# A Nanobody Against a Bacterial Antibiotic Biosynthesis Monooxygenase

The surface our binder covers is mostly helical, with strand and loop residues alongside, and it mixes charged, polar and hydrophobic side chains. It belongs to a bacterial antibiotic biosynthesis monooxygenase, and the binder is a nanobody of 124 residues. Every structure and every effect on binding described here comes from computation, not experiment.

Target sequence: MTFIVNTAWKHDSSIDWEKMQNGLNEVMSKSVPGCSVQWFEIDEHTHGSVATFPNKAAYDEMTNLRNNHRKEATDSGIKMIYEVIGHLKAEGKS

Starting nanobody: QVQLQESGGGLVQAGGSLRLSCATSTHLSDILRAAWFRQAPGKEREFVAVLYFFGGRTDYANSVKNRFTISRDNAKNTVYLQMNSLKPEDTAVYYCAARSLSNSPGSRDPFPNWGQGTQVTVSS

Structure prediction before any mutation:
């Protein structure tokens, strides 16, 4: 069952989206297959994230990679605002 | 574990420039952060500069701000410290330090991996 993680993050400096994209590419190169991550700008200092995992086992396998990157973000001035987690129950397309 | 090897130290006159290199045993994509520290004789080791690889944030000690620049070259698996406008008080052994994906995220050690150091001597 698809597992969804939504987070938001506050940056103490304005966001450099070119560097953000490069960093995301590096993380995704090490991720288990079938995962996706979308980052979106909320304002100049705030970004949101939607990550999907094919199942909770895939989310669990990524624990060390996820925690390493979250430590780097926090220590470099990018602090999590919130995290919500759940299973996909409904999906629509137009 | 990642191995770090510094190079580029030497004797330079005050006002001069020098670039230190830190070669890593692994590809830089496995490095999470890198830093330079220095230790002068009879003093404690002090922070010089840090580069957080994700996001590219850098920070510097006030004593070197605007004179020193930390950078990286992924193709060469090397982290650099460019030192400009050198002063006699910059004389020290300079150490490269890093945290990598192989280090536990729960570890309290911000830099588990260290090089052996390279001597920089700035003459007046």
């Amino acid at each position: 069952m698809t597992f969804i993680v939504n987070t938001a993050w506050k940056h103490d400096s304005s966001i450099d989206w070119e560097k953000m994209q490069n960093g995301l590419n590096e993380v995704m190169s090490k991720s288990v297959p079938g995962c996706s991550v979308q980052w979106f700008e909320i304002d100049e200092h705030t970004h949101g994230s939607v990550a999907t995992f094919p199942n909770k086992a895939a989310y669990d396998e990524m624990t060390n990679l996820r925690n390493n990157h979250r430590k780097e973000a926090t220590d470099s001035g990018i602090k999590m605002i919130y995290e919500v987690i759940g299973h996909l129950k409904a999906e629509g397309k137009s | 574990q990642v191995q770090l090897q510094e190079s580029g130290g030497g004797l330079v006159q005050a006002g001069g420039s020098l670039r230190l290199s830190c070669a890593t045993s692994t590809h830089l994509s496995d490095i999470l952060r890198a830093a330079w520290f220095r230790q002068a004789p009879g003093k404690e080791r002090e922070f010089v500069a840090v580069l957080y690889f994700f996001g590219g944030r850098t920070d510097y000690a006030n004593s070197v701000k605007n004179r020193f620049t930390i950078s990286r070259d992924n193709a060469k698996n090397t982290v650099y410290l460019q030192m400009n406008s050198l002063k006699p008080e910059d004389t020290a052994v300079y150490y490269c330090a890093a945290r990598s994906l192989s280090n536990s995220p729960g570890s309290r050690d911000p830099f588990p991996n260290w090089g052996q150091g390279t001597q920089v001597t700035v003459s007046s």

Numbering runs sequentially along each chain, without an antibody scheme. Each variant is built on and compared with the template, the best design so far. Changed residues always belong to the binder.

## Ser29 to Trp and Arg57 to Ser

Carrying Ser29 to Trp and Arg57 to Ser, the binder is predicted to bind much worse than the template. In the template, Ser29 in CDR1 makes a backbone hydrogen bond with target Lys30. Arg57 in CDR2 forms a salt bridge with target Asp12 and lies against target Ser76, hydrogen bonding to its backbone. Serine lacks the necessary reach and charge, and tryptophan adds bulk, but the variant has no reliable modelled placement to check either idea against.

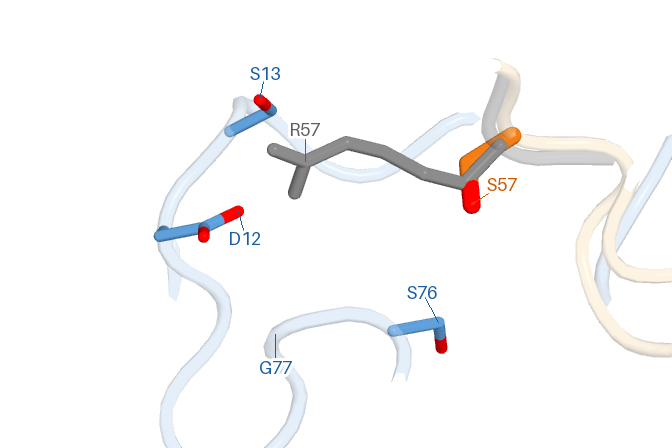
Arg57 to Ser, overlaid on the template's pose near target Asp12 and Ser76, with the old side chain gray, the new one orange and target residues blue. The close-ups each come from a single predicted structure, whose polar contacts are dashed; the discussion ignores those that don't recur across predictions.

## Phe54 to Leu and Gly106 to Asp

The mutant with Phe54 to Leu and Gly106 to Asp should bind the target more avidly than the template. Phe54 in CDR2 rests against target Gly23 and Trp39, whereas leucine keeps Gly23 and trades Trp39 for His69. Position 106 in CDR3 makes no lasting contact before or after. Leucine may fit the helical surface better, though an indirect effect of aspartate is possible. Both changes enter the template.

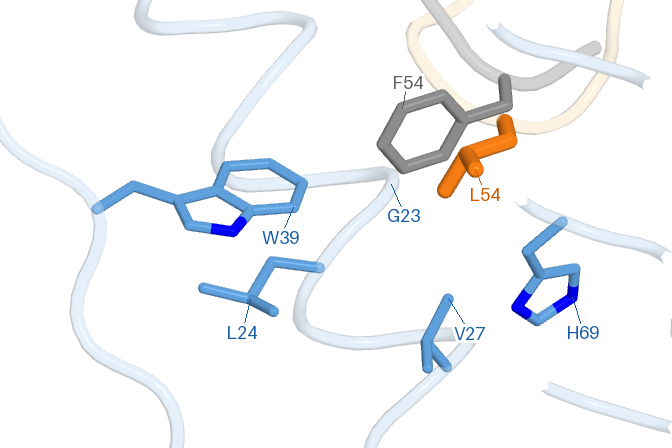
Phe54 to Leu, near target Gly23, Trp39 and His69.

## Arg57 to Leu and Pro105 to Lys

Against the target, the variant with Arg57 to Leu and Pro105 to Lys performs far worse than the template in prediction. Its position on the target is uncertain. Leucine cannot replace arginine's polar bonds, and lysine puts a flexible, charged chain where Pro105 in CDR3 sits against target Asn67 and Asn68. Either could be costly.

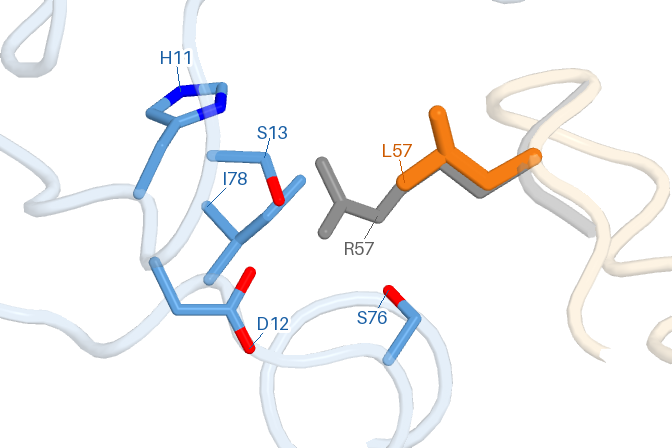
Arg57 to Leu, overlaid on the template's pose near target Asp12 and Ser76.

## Arg33 to Gly and Arg57 to Tyr

Here's the takeaway for Arg33 to Gly with Arg57 to Tyr: predicted binding deteriorates sharply. No dependable complex emerges. Arg33 in CDR1 normally forms salt bridges with target Glu72 and Asp75, despite the nearby positive charge of target Lys71. Removing both arginines probably leaves these acids and target Asp12 without their partners.

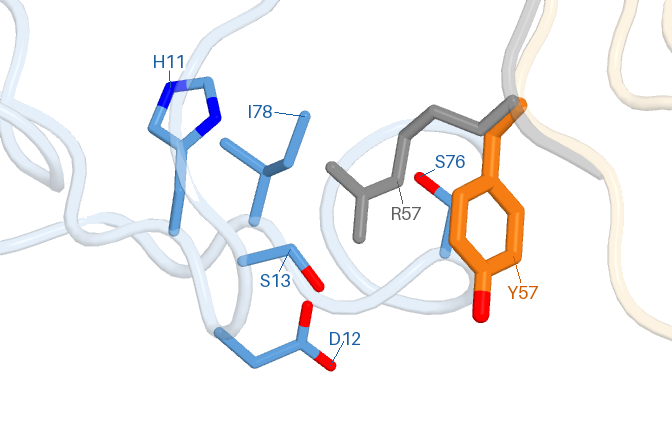
Arg57 to Tyr, overlaid on the template's pose near target Asp12 and Ser76.

## Leu101 to Glu and Asn103 to Tyr

Bearing Leu101 to Glu and Asn103 to Tyr, both in CDR3, the binder is expected to bind less strongly. Leu101 touches target Lys30 and Asn68, while glutamate stays against Lys30 and adds a salt bridge to it. Position 103 only grazes Asn68 with either side chain. Elsewhere, binder Leu54 reaches target Val27, but binder Arg99 loses its salt bridge to target Glu72. That loss may offset the new pairing, though the contacts do not settle the cause.

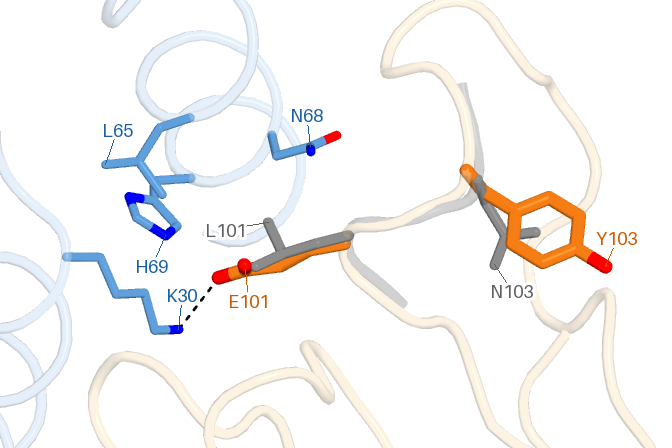
Leu101 to Glu and Asn103 to Tyr, near target Lys30 and Asn68.

## Tyr52 to Arg and Gly56 to Lys

Carrying Tyr52 to Arg and Gly56 to Lys, the binder is computed to bind far worse than the template. The model cannot place it with confidence. Tyr52 in CDR2 normally lies over target Asp75 and Ser76 and hydrogen bonds to the Asp75 backbone, while Gly56 brushes target Lys19. The changes remove a flat ring and may bring two lysines together.

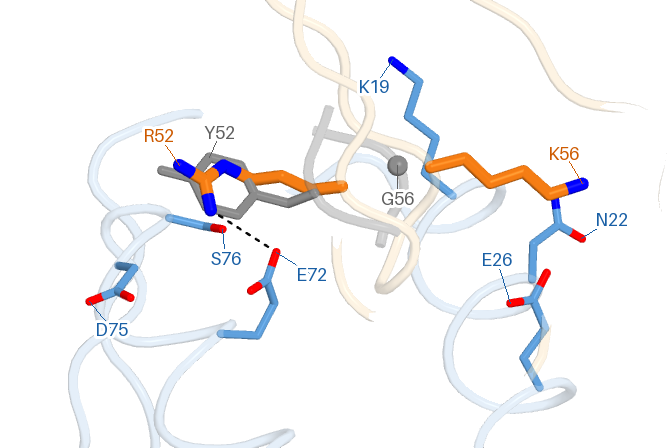
Tyr52 to Arg and Gly56 to Lys, near target Lys19, Asp75 and Ser76.

## Leu54 to Phe and Leu101 to Lys

The mutant with Leu54 to Phe and Leu101 to Lys should bind much less avidly than the template. Its binding geometry is unresolved. Phenylalanine restores the starting residue beside target Gly23, and lysine occupies a position facing target Lys30. Repulsion between like charges is a plausible cause, but it is not isolated.

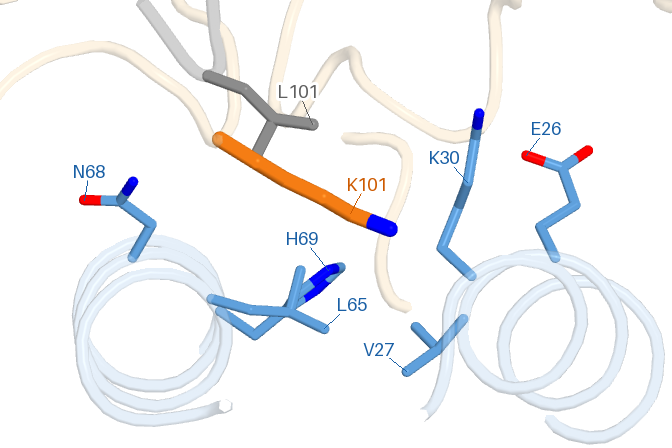
Leu101 to Lys, near target Lys30 and Asn68.

## Gly55 to Tyr and Leu101 to Glu

The variant with Gly55 to Tyr and Leu101 to Glu performs far better against the modelled target than the template does. Gly55 in CDR2 only skims target Lys19 and Gly23, whereas tyrosine nestles among target Met20, Trp39, Ala73 and Ile78, a hydrophobic patch well suited to a ring. Glu101 pairs with target Lys30 and makes a backbone hydrogen bond with target Asn68. Binder Arg57 gains a hydrogen bond to target Ser13. Salt bridges are lost from binder Arg72 to target Glu26 and from binder Arg99 to target Glu72.

Since Glu101 also appeared in a weaker variant, Tyr55 is the likelier source of the gain, though neither is tested alone. Both enter the template.

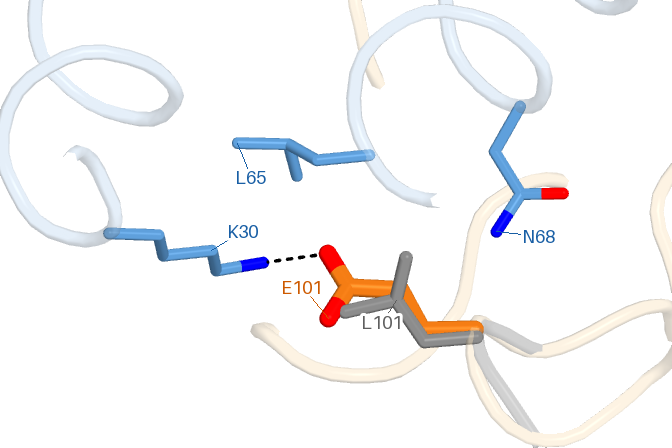
Leu101 to Glu, near target Lys30, Leu65 and Asn68.

## Leu32 to Tyr and Arg99 to Gln

For Leu32 to Tyr with Arg99 to Gln, the takeaway is that computed binding drops steeply. Tyrosine in CDR1 keeps leucine's contacts with target Asn68 and Glu72 and adds a hydrogen bond to Asn68. Gln99 in CDR3, however, gives up arginine's contact with target Lys71 and scarcely reaches Glu72, while binder Pro105 loses target Asn67. Lost packing may outweigh both the new bond and the relief of like charges.

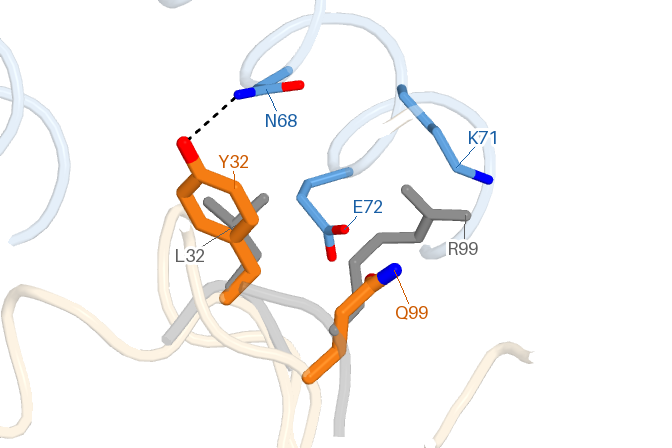
Leu32 to Tyr and Arg99 to Gln, near target Asn68, Lys71 and Glu72.

## Tyr52 to Thr and Gly56 to Thr

Bearing Tyr52 to Thr and Gly56 to Thr, the binder is predicted to bind much less strongly. No trustworthy arrangement is found. Threonine is probably too short to cover target Asp75 and Ser76 as Tyr52 does. Gly56 now makes a backbone hydrogen bond with target Lys19, which a branched residue could disturb.

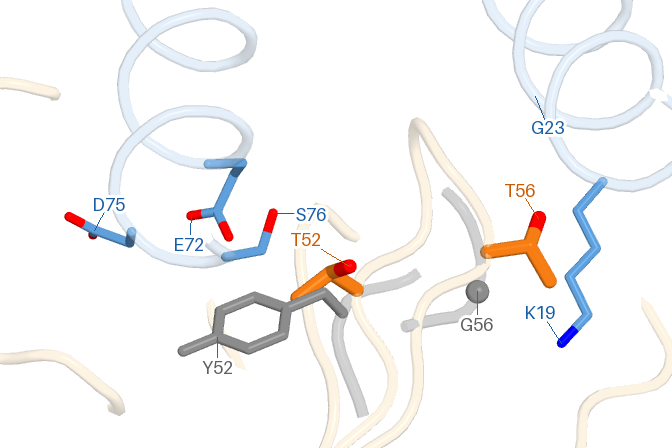
Tyr52 to Thr and Gly56 to Thr, near target Lys19, Asp75 and Ser76.

## Tyr52 to Phe and Pro105 to Ile

Carrying Tyr52 to Phe and Pro105 to Ile, the binder is expected to bind about as well as the template, which stays unchanged. Phenylalanine loses the hydrogen bond but still covers target Asp75 and Ser76. Isoleucine keeps target Asn67 and Asn68 and adds Lys71, whose charge is no longer close to binder Arg99. The ring at 52 seems to matter more than its hydroxyl, unless isoleucine masks a loss.

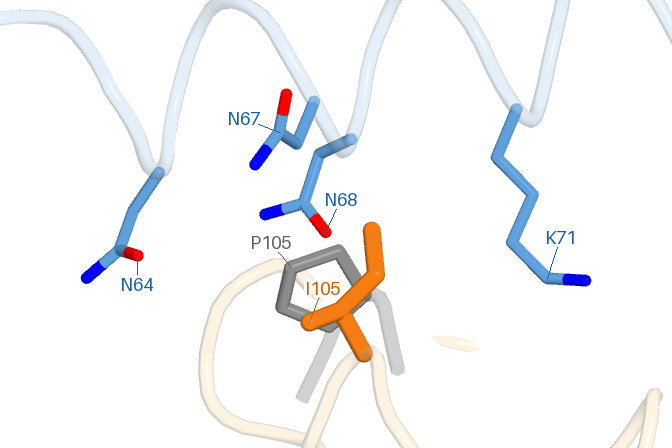
Pro105 to Ile, near target Asn67, Asn68 and Lys71.

## Tyr52 to Asp and Arg57 to Asp

The mutant with Tyr52 to Asp and Arg57 to Asp should bind far less avidly than the template. It finds no convincing seat on the target. Short, negative side chains replace a ring beside target Asp75 and an arginine paired with target Asp12, so repulsion probably compounds the lost contacts.

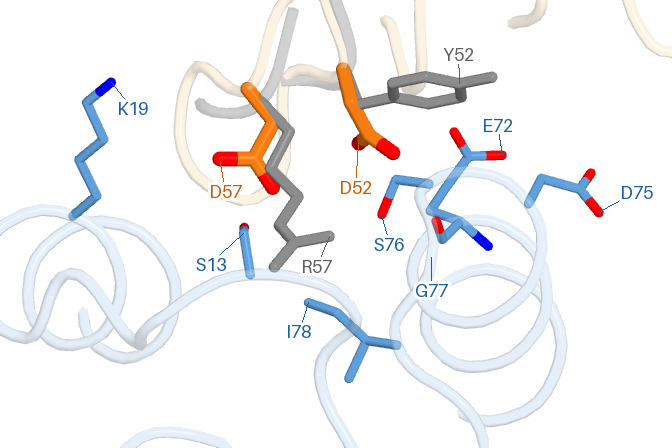
Arg57 to Asp and Tyr52 to Asp, overlaid on the template's pose near target Ser13, Asp75 and Ser76.

## Tyr52 to Arg and Ser104 to Ile

Against the target, the variant with Tyr52 to Arg and Ser104 to Ile is predicted to perform much worse than the template. Arg52 still touches target Asp75 and Ser76 and gains a salt bridge with Glu72, but loses the hydrogen bond. Ile104 in CDR3 lacks even serine's glancing contact with target Asn68. Despite new polar bonds elsewhere, binder Arg33 loses packing against target Asp75, and binder Arg99 against target Lys71. A third arginine here may unsettle its neighbours.

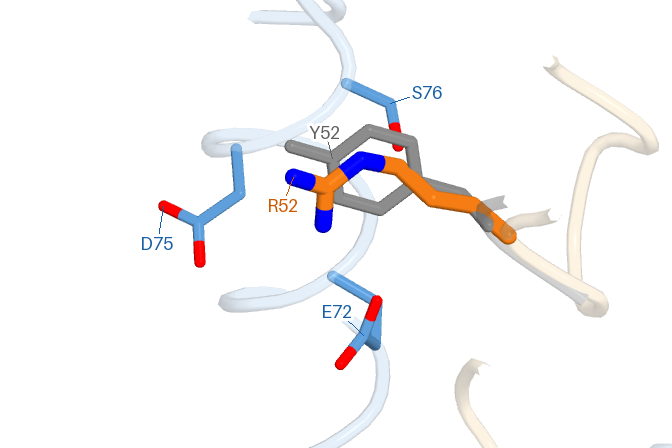
Tyr52 to Arg, near target Glu72, Asp75 and Ser76.

## Leu32 to Tyr and Arg99 to Glu

Here's the takeaway for Leu32 to Tyr with Arg99 to Glu: modelled binding weakens greatly. The docking is uncertain. Glutamate might attract target Lys71, but it also approaches target Glu72. Both variants at 99 carry Tyr32, so we cannot separate losing arginine from enlarging leucine.

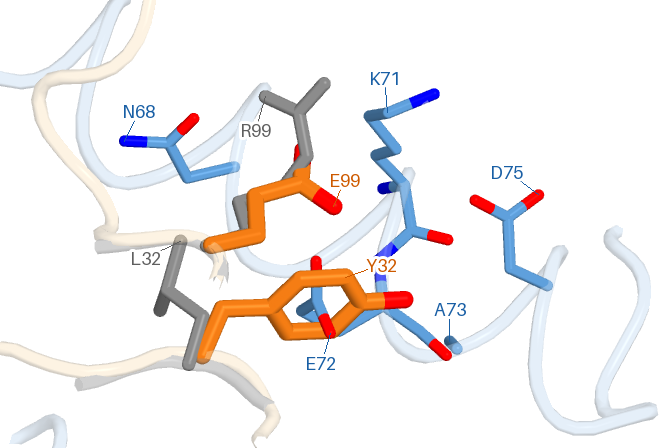
Leu32 to Tyr and Arg99 to Glu, overlaid on the template's pose near target Asn68, Lys71 and Glu72.

## Tyr52 to Ala and Leu54 to Phe

Bearing Tyr52 to Ala and Leu54 to Phe, the binder should bind far less strongly. Alanine leaves target Asp75 and only brushes Ser76. Phe54 adds target Val27 and Trp39 to leucine's contacts, but binder Tyr55 loses Trp39, and binder Arg33 and Arg57 lose packing against Asp75 and Ser76, respectively. The ring at 52 may help to seat the surrounding residues.

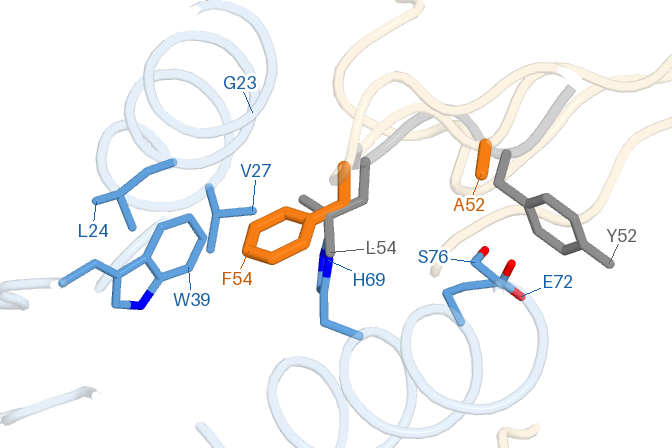
Leu54 to Phe and Tyr52 to Ala, near target Val27, Trp39 and Ser76.

## Ser29 to Asp and Tyr52 to Ser

Carrying Ser29 to Asp and Tyr52 to Ser, the binder is predicted to bind much worse than the template. Asp29 keeps the backbone bond with target Lys30 but sits near the like charge of target Glu26. Ser52 hydrogen bonds to target Glu72 and Ser76, yet gives up the ring's packing, and binder Leu32 loses Glu72. Hydrogen bonds appear to be a poor substitute for that coverage.

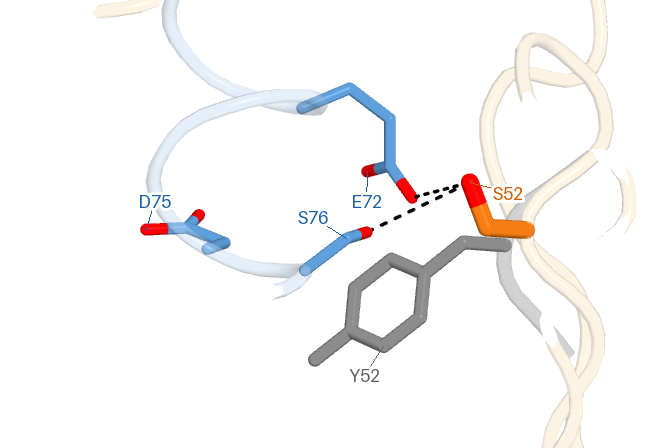
Tyr52 to Ser, near target Glu72, Asp75 and Ser76.

## Ser29 to Asp and Arg57 to Ser

The mutant with Ser29 to Asp and Arg57 to Ser should bind less avidly than the template. Asp29 again approaches target Glu26. Ser57 retains only a faint contact with target Ser76, giving up arginine's links to Asp12, Ser13 and Ile78. Both repulsion and lost contacts could contribute.

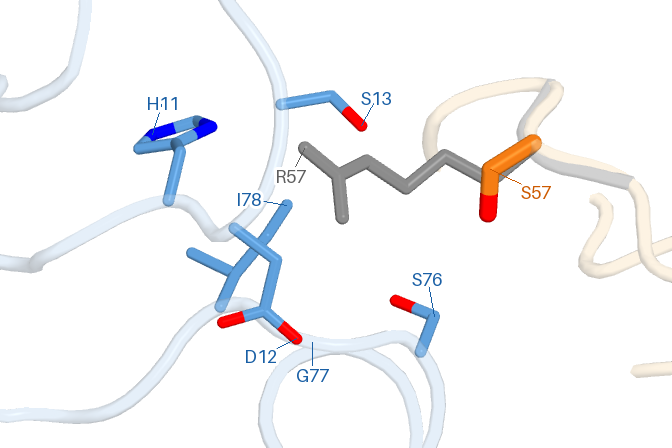
Arg57 to Ser, near target Asp12, Ser13, Ser76 and Ile78.

## Leu54 to Phe and Ser107 to Asp

The variant with Leu54 to Phe and Ser107 to Asp performs on par with the template in prediction, and is not carried forward. Phe54 keeps target His69 and exchanges Gly23 for Val27 and Glu72, while binder Tyr55 gains packing and a hydrogen bond with His69. Position 107 in CDR3 only grazes target Lys71 either way. Position 54 seems to accept either hydrophobic residue in this setting, which cautions against crediting the earlier gain to leucine alone.

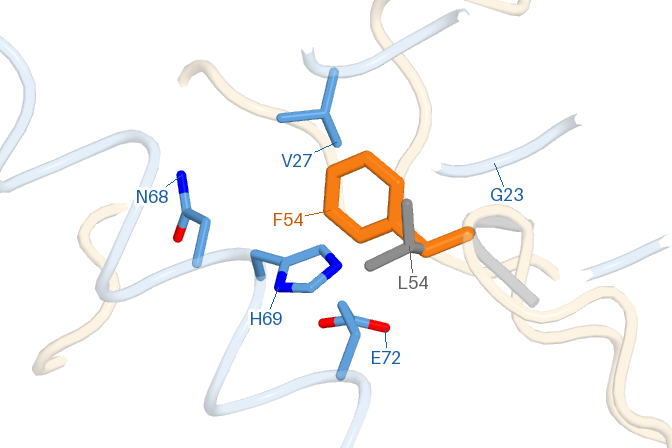
Leu54 to Phe, near target Gly23, Val27, His69 and Glu72.

## The final design and what the target wants

The best design carries Phe54 to Leu, Gly55 to Tyr, Leu101 to Glu and Gly106 to Asp. Its modelled interface is confident, and it is predicted to bind far better than the start.

Final nanobody: QVQLQESGGGLVQAGGSLRLSCATSTHLSDILRAAWFRQAPGKEREFVAVLYFLYGRTDYANSVKNRFTISRDNAKNTVYLQMNSLKPEDTAVYYCAARSESNSPDSRDPFPNWGQGTQVTVSS

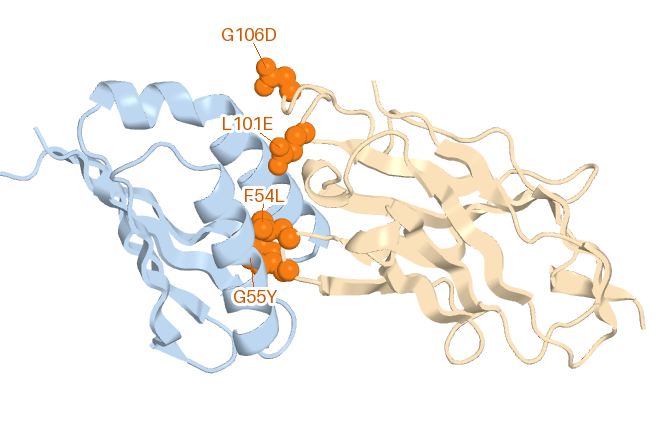
The final complex, with the target pale blue, the binder pale orange and side chains that differ from the start as orange spheres.

Because the changes came in pairs, preferences at single positions are inferences. In CDR2, the predictions favor an aromatic ring at 52 over target Asp75 and Ser76, leucine or phenylalanine at 54, and tyrosine at 55 in the hydrophobic patch around target Met20 and Trp39. They also favor keeping Gly56, and Arg57 for its reach to target Asp12.

In the other loops, the favored designs keep Ser29, Leu32 and Arg99, with Arg33 pairing with target Glu72 and Asp75. Glutamate at 101 complements target Lys30, at least alongside Tyr55, and proline or isoleucine at 105 covers target Asn67 and Asn68.

The predictions argue against small or charged residues at 52, replacing the interface arginines, and placing like charges beside target Lys30 or Glu26. They also suggest that a new salt bridge or hydrogen bond is seldom worth the loss of existing packing.